Target: phage tail assembly protein from Burkholderia.

Target sequence: MALIDGVSVKLGARDFVIPPLNFKLLQTLAEPLAVVNKGGSFVSDPETRAAFVAVITACVQRNYPEVTNDDMLDLLDVSNAQAAMLALLGVSGYEAKPNGKGAAQVGESAGTASTTT

Starting minibinder sequence: SARDEYERSIRALLEVLKQLEGLSDEEVEEAFRRIAGLFDRLVARPELSEDELKRAFGELFEELAEEFGPHFRFLAFFIPELVDFVEMARREAQ

Predicted starting complex, target first:
Amino acid sequence: MALIDGVSVKLGARDFVIPPLNFKLLQTLAEPLAVVNKGGSFVSDPETRAAFVAVITACVQRNYPEVTNDDMLDLLDVSNAQAAMLALLGVSGYEAKPNGKGAAQVGESAGTASTTT
Amino acid sequence: SARDEYERSIRALLEVLKQLEGLSDEEVEEAFRRIAGLFDRLVARPELSEDELKRAFGELFEELAEEFGPHFRFLAFFIPELVDFVEMARREAQ
């Protein structure tokens, strides 16, 4: 029906609006989000790649429930997966850690206010 | 080519950052020129170590975050892939 507001990202030939993570996804994606936060390479590390795919897919499915997991595996590549993850974390109010390792919603100040810095 | 794949990746990331930080097209082009300029300089200096490459990207991304907004710090997540692109581009240039 109506799309949840978010950041537009091109995956394949189609634009997808990436909404923020909701509390259900924060709960169900806790493990893959922790893997993402370790900062490994999703190109060379299969565990990190699987975590990227799982997090991006679940967020996309908030707006596009008809898109299957297999569809997402066909759509995602190195360049757009980077952009999708950045969009997802940014719109969800995450802050990148200053040491360059990982991201966390550690910023209690970052909370759910995705439009503030 | 490694450089073409790098540019596509950086363009995609900057399009997201444009939305998150409310940047103008001119600001996006300036950020792109600085990232691409660093990439080209690092490709031209094969004596620099992997740690030096990571530090150079990290320093630039911190500068961009100060100028254009804190979401630019997320670019650091992708430094390992950017270093890979530099190394591939060095091999292609030799």

All structures and binding effects described here were computed rather than measured, and may be mistaken.

## Round 1: positions 74 and 78

Mutating phenylalanine 74 to tyrosine and phenylalanine 78 to isoleucine, both in the binder's fourth helix, gave a design predicted to bind more weakly than the start. Tyr74 kept most of its neighbours and added hydrogen bonds to the backbone of target Tyr94 and Glu95. Ile78, however, reached only Gln82, whereas Phe78 had also met the target's Phe52 and Leu86. That lost hydrophobic packing may have outweighed the new bonds, although neither mutation was tested alone.

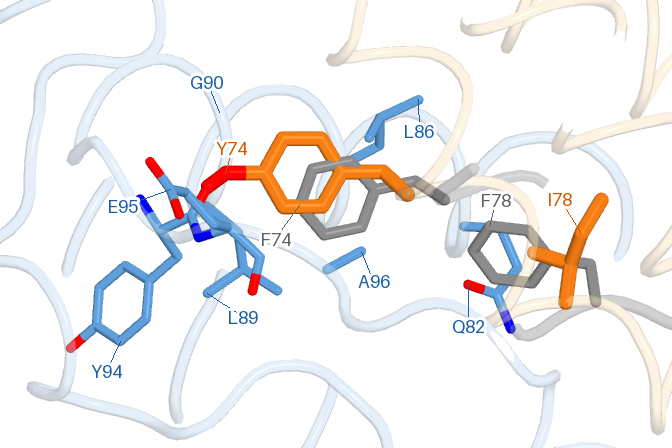
Phenylalanine 74 to tyrosine and phenylalanine 78 to isoleucine, with old side chains gray, new ones orange, and target residues including Gln82, Leu86 and Tyr94 blue. Dashes in these pictures mark polar contacts in a single prediction; the description keeps to bonds found in a majority of the models.

## Round 2: position 12

With alanine 12 changed to isoleucine in the first helix, the binder was predicted to bind far more weakly. Alanine had only grazed target Ser79 and Ala83. Isoleucine pressed against both, the binder shifted, and its Val16 and Phe74 lost some of their contacts, suggesting too little room for a branched side chain.

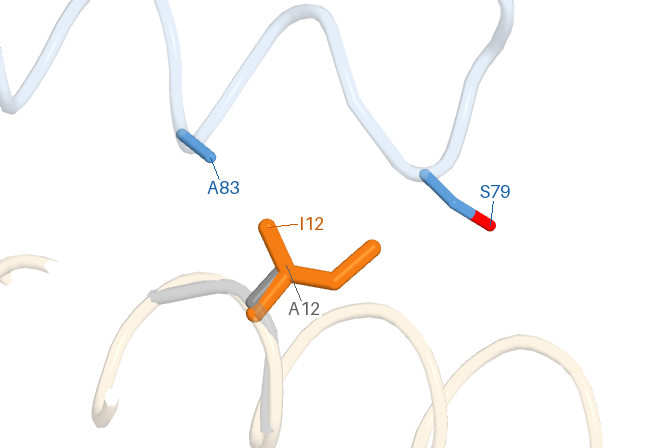
Alanine 12 to isoleucine, beside target Ser79 and Ala83.

## Round 3: positions 75 and 81

Leucine 75 to serine and glutamate 81 to lysine, in the fourth helix, together weakened predicted binding. Glu81 had hydrogen-bonded to target Ser41 and the backbone of Phe42, and lain against Phe42 and Val43; lysine merely brushed Val78. Ser75 gave up a light touch on target Leu86, and binder Phe78 parted from target Phe52. Either mutation could have been responsible.

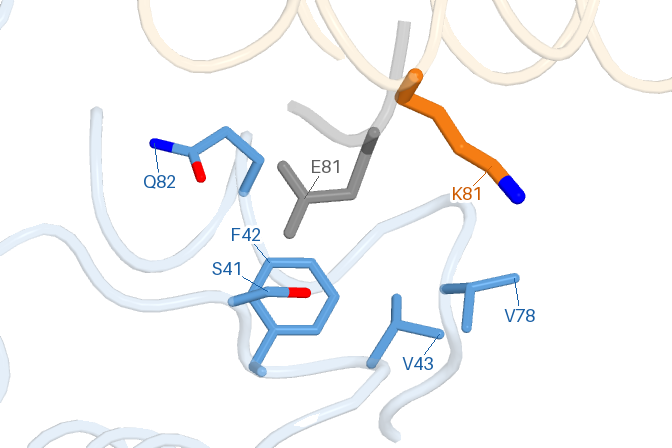
Glutamate 81 to lysine, with target Ser41, Phe42, Val43 and Val78.

## Round 4: position 70

Predicted binding was about the same after mutation of proline 70 to tyrosine. This fourth-helix proline had made no lasting contact, and tyrosine only skimmed target Tyr94 and Glu95, while binder His71 left target Gly90. The position appeared peripheral, and the start remained the running best.

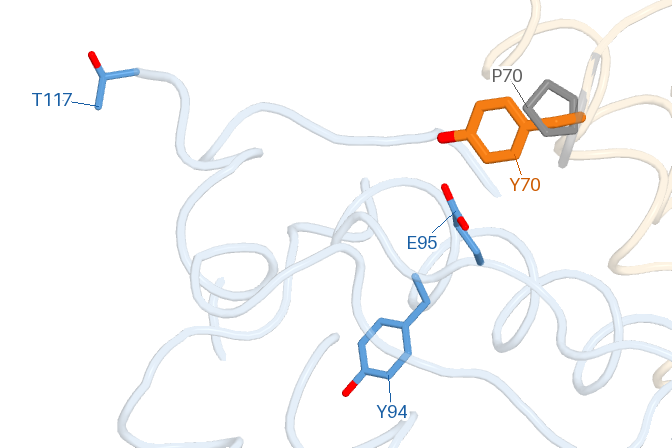
Proline 70 to tyrosine, near target Tyr94 and Glu95.

## Round 5: position 16

Valine 16 to methionine, in the first helix, produced a variant predicted to bind much more weakly. Valine had nestled among the target's nonpolar Val7, Ala83, Leu86 and Ala87. The variant could not be placed reliably on the target, so its contacts were unknown, but the longer methionine plausibly overfilled that space.

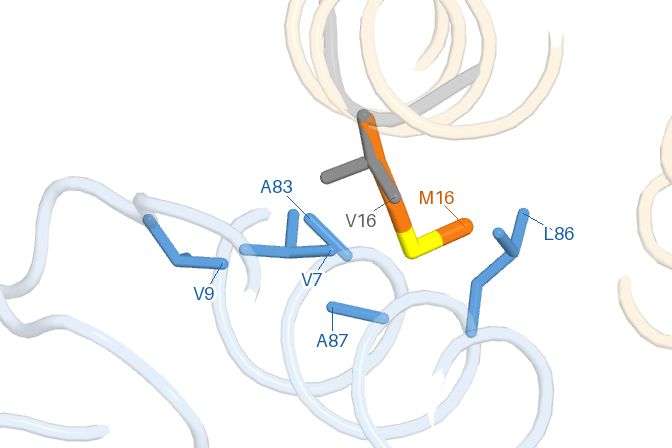
Valine 16 to methionine, overlaid on the earlier design's pose among target Val7, Ala83, Leu86 and Ala87.

## Round 6: position 13

The binder was predicted to bind more weakly when leucine 13 was mutated to tyrosine. From the first helix, leucine had rested on target Gln82 and Leu86. Tyrosine kept Gln82 but traded Leu86 for Ala83, perhaps because its rigid ring fitted this surface less comfortably.

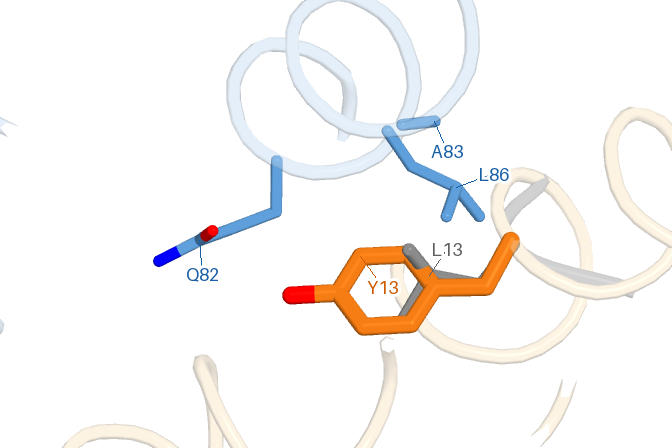
Leucine 13 to tyrosine, with target Gln82, Ala83 and Leu86.

## Round 7: positions 17 and 74

Leucine 17 to phenylalanine was paired with phenylalanine 74 to valine, and predicted binding fell sharply. Position 17, in the first helix, met target Leu86 either way. Val74 also retained Leu86, but lost the ring's reach to Leu89, Tyr94, Glu95, Ala96 and Ala103. Despite some new contacts elsewhere, this shrunken footprint seemed the likelier cause, though the pairing left that unproven.

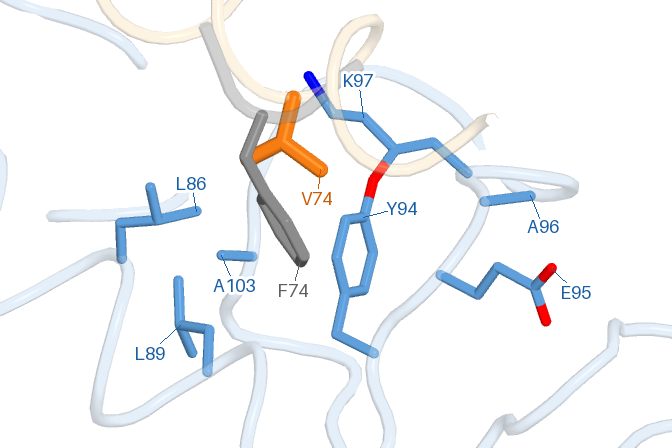
Phenylalanine 74 to valine, with target residues including Leu86, Leu89, Tyr94 and Ala96.

## Round 8: position 19

Changing glutamine 19 to leucine in the first helix left a design predicted to bind far more weakly. Glutamine had lain along target Val7 and Ser8 and hydrogen-bonded to the Ser8 backbone. No dependable arrangement emerged for the variant; leucine's inability to bond to that strand offered a possible reason.

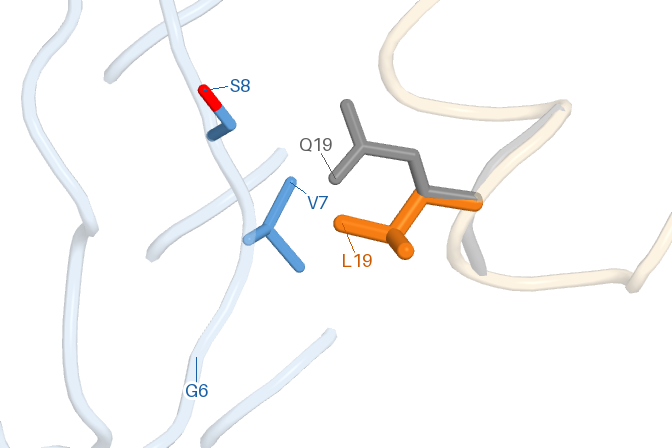
Glutamine 19 to leucine, superimposed on the earlier design's pose beside target Gly6, Val7 and Ser8.

## Round 9: position 77

With phenylalanine 77 mutated to leucine in the fourth helix, the binder was predicted to bind more tightly. Phenylalanine had contacted target Val36, Leu89, Gly102 and Ala103, whereas leucine scarcely reached Leu89. The contacts did not explain the gain, though the ring may have been an awkward fit. This variant became the running best.

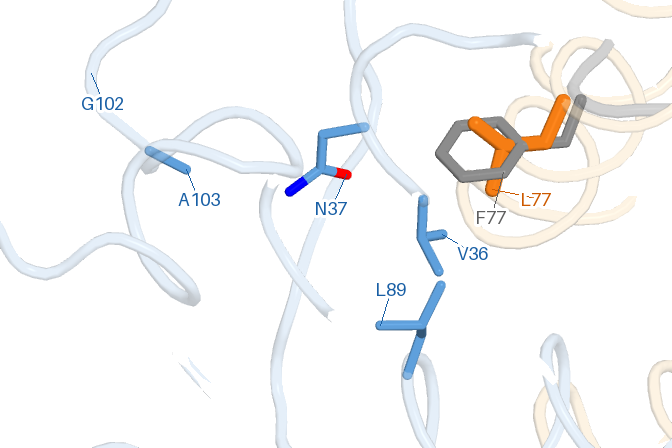
Phenylalanine 77 to leucine, with target Val36, Leu89, Gly102 and Ala103.

## Round 10: positions 13 and 81

Leucine 13 to serine and glutamate 81 to alanine together tightened predicted binding. Ser13 replaced packing against target Gln82 and Leu86 with a hydrogen bond to Gln82. Ala81 surrendered glutamate's hydrogen bonds but stayed against target Ser41 and Phe42. Meanwhile, binder Glu5 reached target Val78, and binder Asp84 met Val43 and hydrogen-bonded to Ser44. Smaller side chains may have let the helices settle closer, but neither mutation could be credited separately. Both joined Leu77 in the running best.

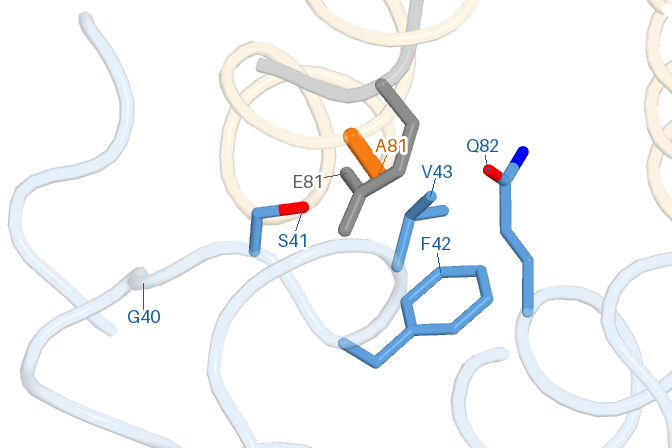
Glutamate 81 to alanine, beside target Ser41, Phe42 and Val43.

## Round 11: positions 17 and 76

Mutating leucine 17 to isoleucine and alanine 76 to glutamine made little difference to predicted binding. Isoleucine preserved the hydrophobic contact with target Leu86. In the fourth helix, Gln76 exchanged alanine's contact with target Asn99 for glancing ones with Lys97 and Pro98. Neither mutation was carried forward.

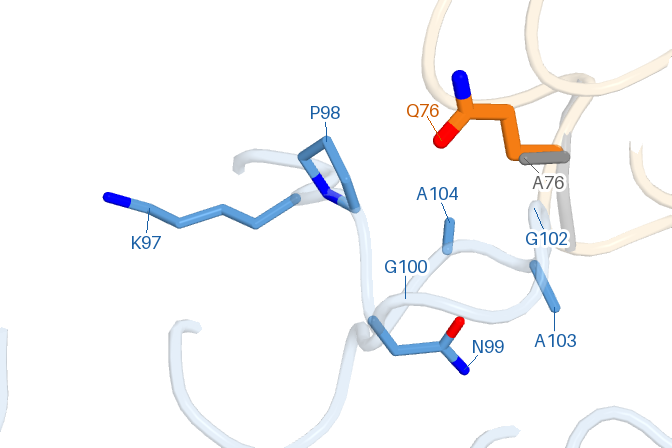
Alanine 76 to glutamine, near target Lys97, Pro98 and Asn99.

## Round 12: positions 13 and 80

A variant combining serine 13 to tyrosine with proline 80 to tryptophan was predicted to bind much more weakly. Tyr13 covered target Gln82, Ala83 and Leu86 but lacked serine's hydrogen bond. In the fourth helix, Trp80 kept proline's contact with target Ser41 but not Gly40. Binder Arg8 lost its hydrogen bond to Ser79, and binder Val16 and Leu20 left Val7, as though added bulk had pried the first helix from the target.

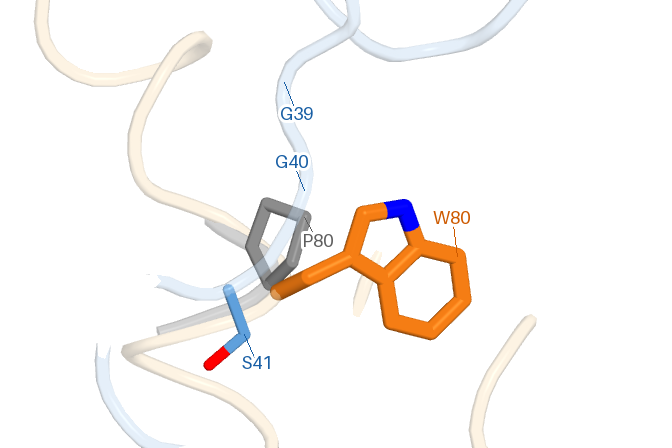
Proline 80 to tryptophan, with target Gly39, Gly40 and Ser41.

## Round 13: positions 20 and 81

Predicted binding dropped steeply with leucine 20 to arginine and alanine 81 to valine. In the first helix, Arg20 hydrogen-bonded to the backbone of target Gly90 but abandoned Val7, and binder Gln19 lost its packing against Val7 and Ser8. Val81 kept alanine's partners, although binder Phe85 separated from target Val43. Both ends of the interface were disturbed, so both mutations may have contributed.

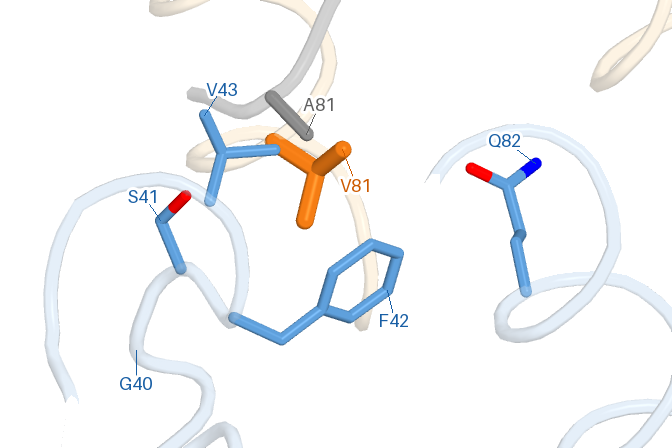
Alanine 81 to valine, with target Ser41, Phe42 and Val43.

## Round 14: leucine at position 76

Alanine 76 to leucine left predicted binding essentially unchanged. The larger side chain relinquished target Asn99 and only brushed Lys97 and Gly100, apparently finding no hydrophobic pocket to fill.

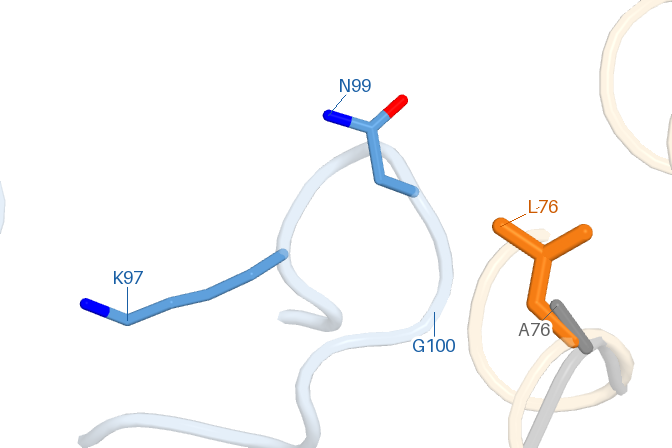
Alanine 76 to leucine, near target Lys97, Asn99 and Gly100.

## Round 15: threonine at position 76

After mutation of alanine 76 to threonine, the design was predicted to bind about as tightly as the running best. Threonine made no persistent contact, and binder Pro80 slipped off target Gly40. Alanine was retained, though its contact with target Asn99 seemed dispensable.

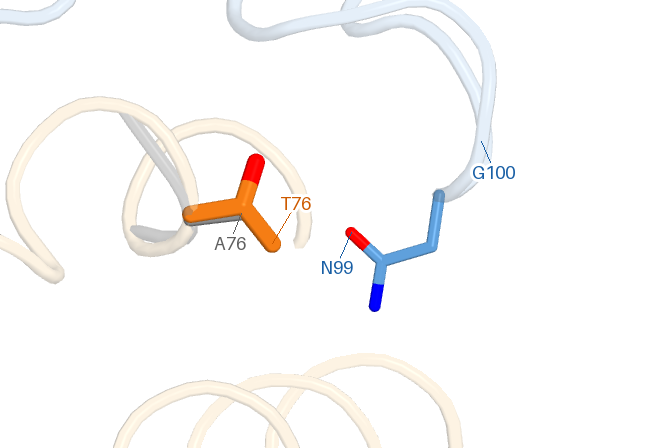
Alanine 76 to threonine, beside target Asn99 and Gly100.

## Round 16: position 16

Valine 16 to lysine yielded a binder predicted to bind far more weakly. Lysine stayed against target Ala83 and Ala87 but lost Val7 and Leu86. It hydrogen-bonded to the backbone of target Ser8, while binder Gln19 lost its own bond and packing there. As with methionine, a long side chain seemed ill suited to this compact site, here with the added burden of a charge.

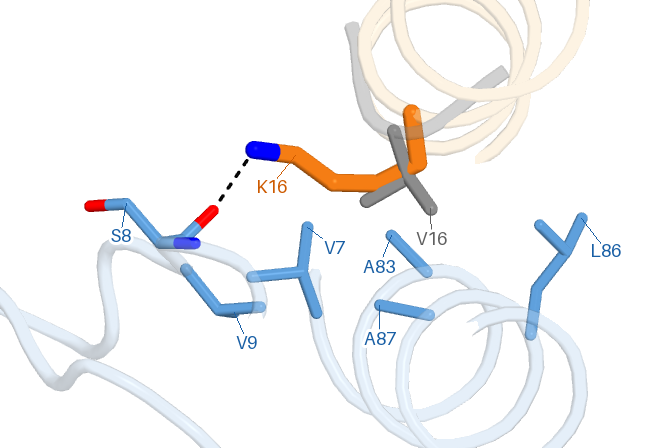
Valine 16 to lysine, among target Val7, Ser8, Ala83, Leu86 and Ala87.

## What the predictions favored

The best design overall came from round 10. It carried Ser13, Leu77 and Ala81, and was predicted to bind far more tightly than the start, with a confidently modelled interface.

Final sequence: SARDEYERSIRASLEVLKQLEGLSDEEVEEAFRRIAGLFDRLVARPELSEDELKRAFGELFEELAEEFGPHFRFLALFIPALVDFVEMARREAQ

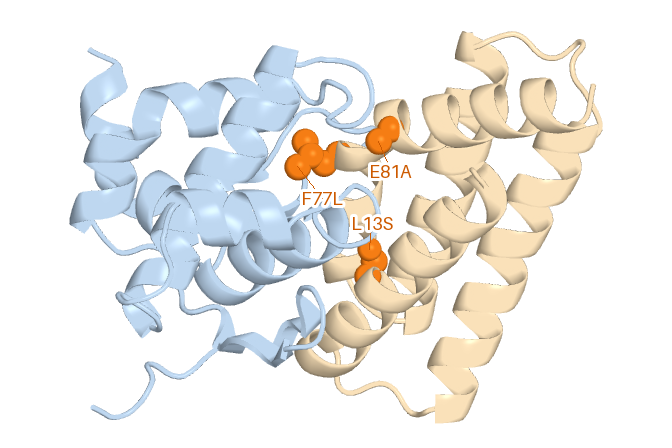
The whole final complex, with the target pale blue, the binder pale orange and side chains that differ from the start as orange spheres.

The binder's first and fourth helices carried the interface, converging on target Leu86. On the first, the predictions favored a small Ala12, a compact nonpolar Val16, and Gln19 to hydrogen-bond to the target's Ser8 backbone. Paired mutations suggested, less firmly, a hydrophobic Leu20 against target Val7 and phenylalanines at binder positions 74 and 78, reaching from target Leu86 towards Tyr94 and Phe52, respectively.

Elsewhere the predictions favored less bulk: leucine over phenylalanine at binder position 77, and a small polar Ser13 facing target Gln82 together with Ala81 against the loop at Ser41 and Phe42. Binder positions 70 and 76 tolerated the substitutions tried without benefit. The changes to avoid were larger side chains at positions 12 and 16, tyrosine at 13 and loss of the polar amide at 19. Arginine at 20, tryptophan at 80 and lysine or valine at 81 also deserved caution, though each was tested only alongside another mutation.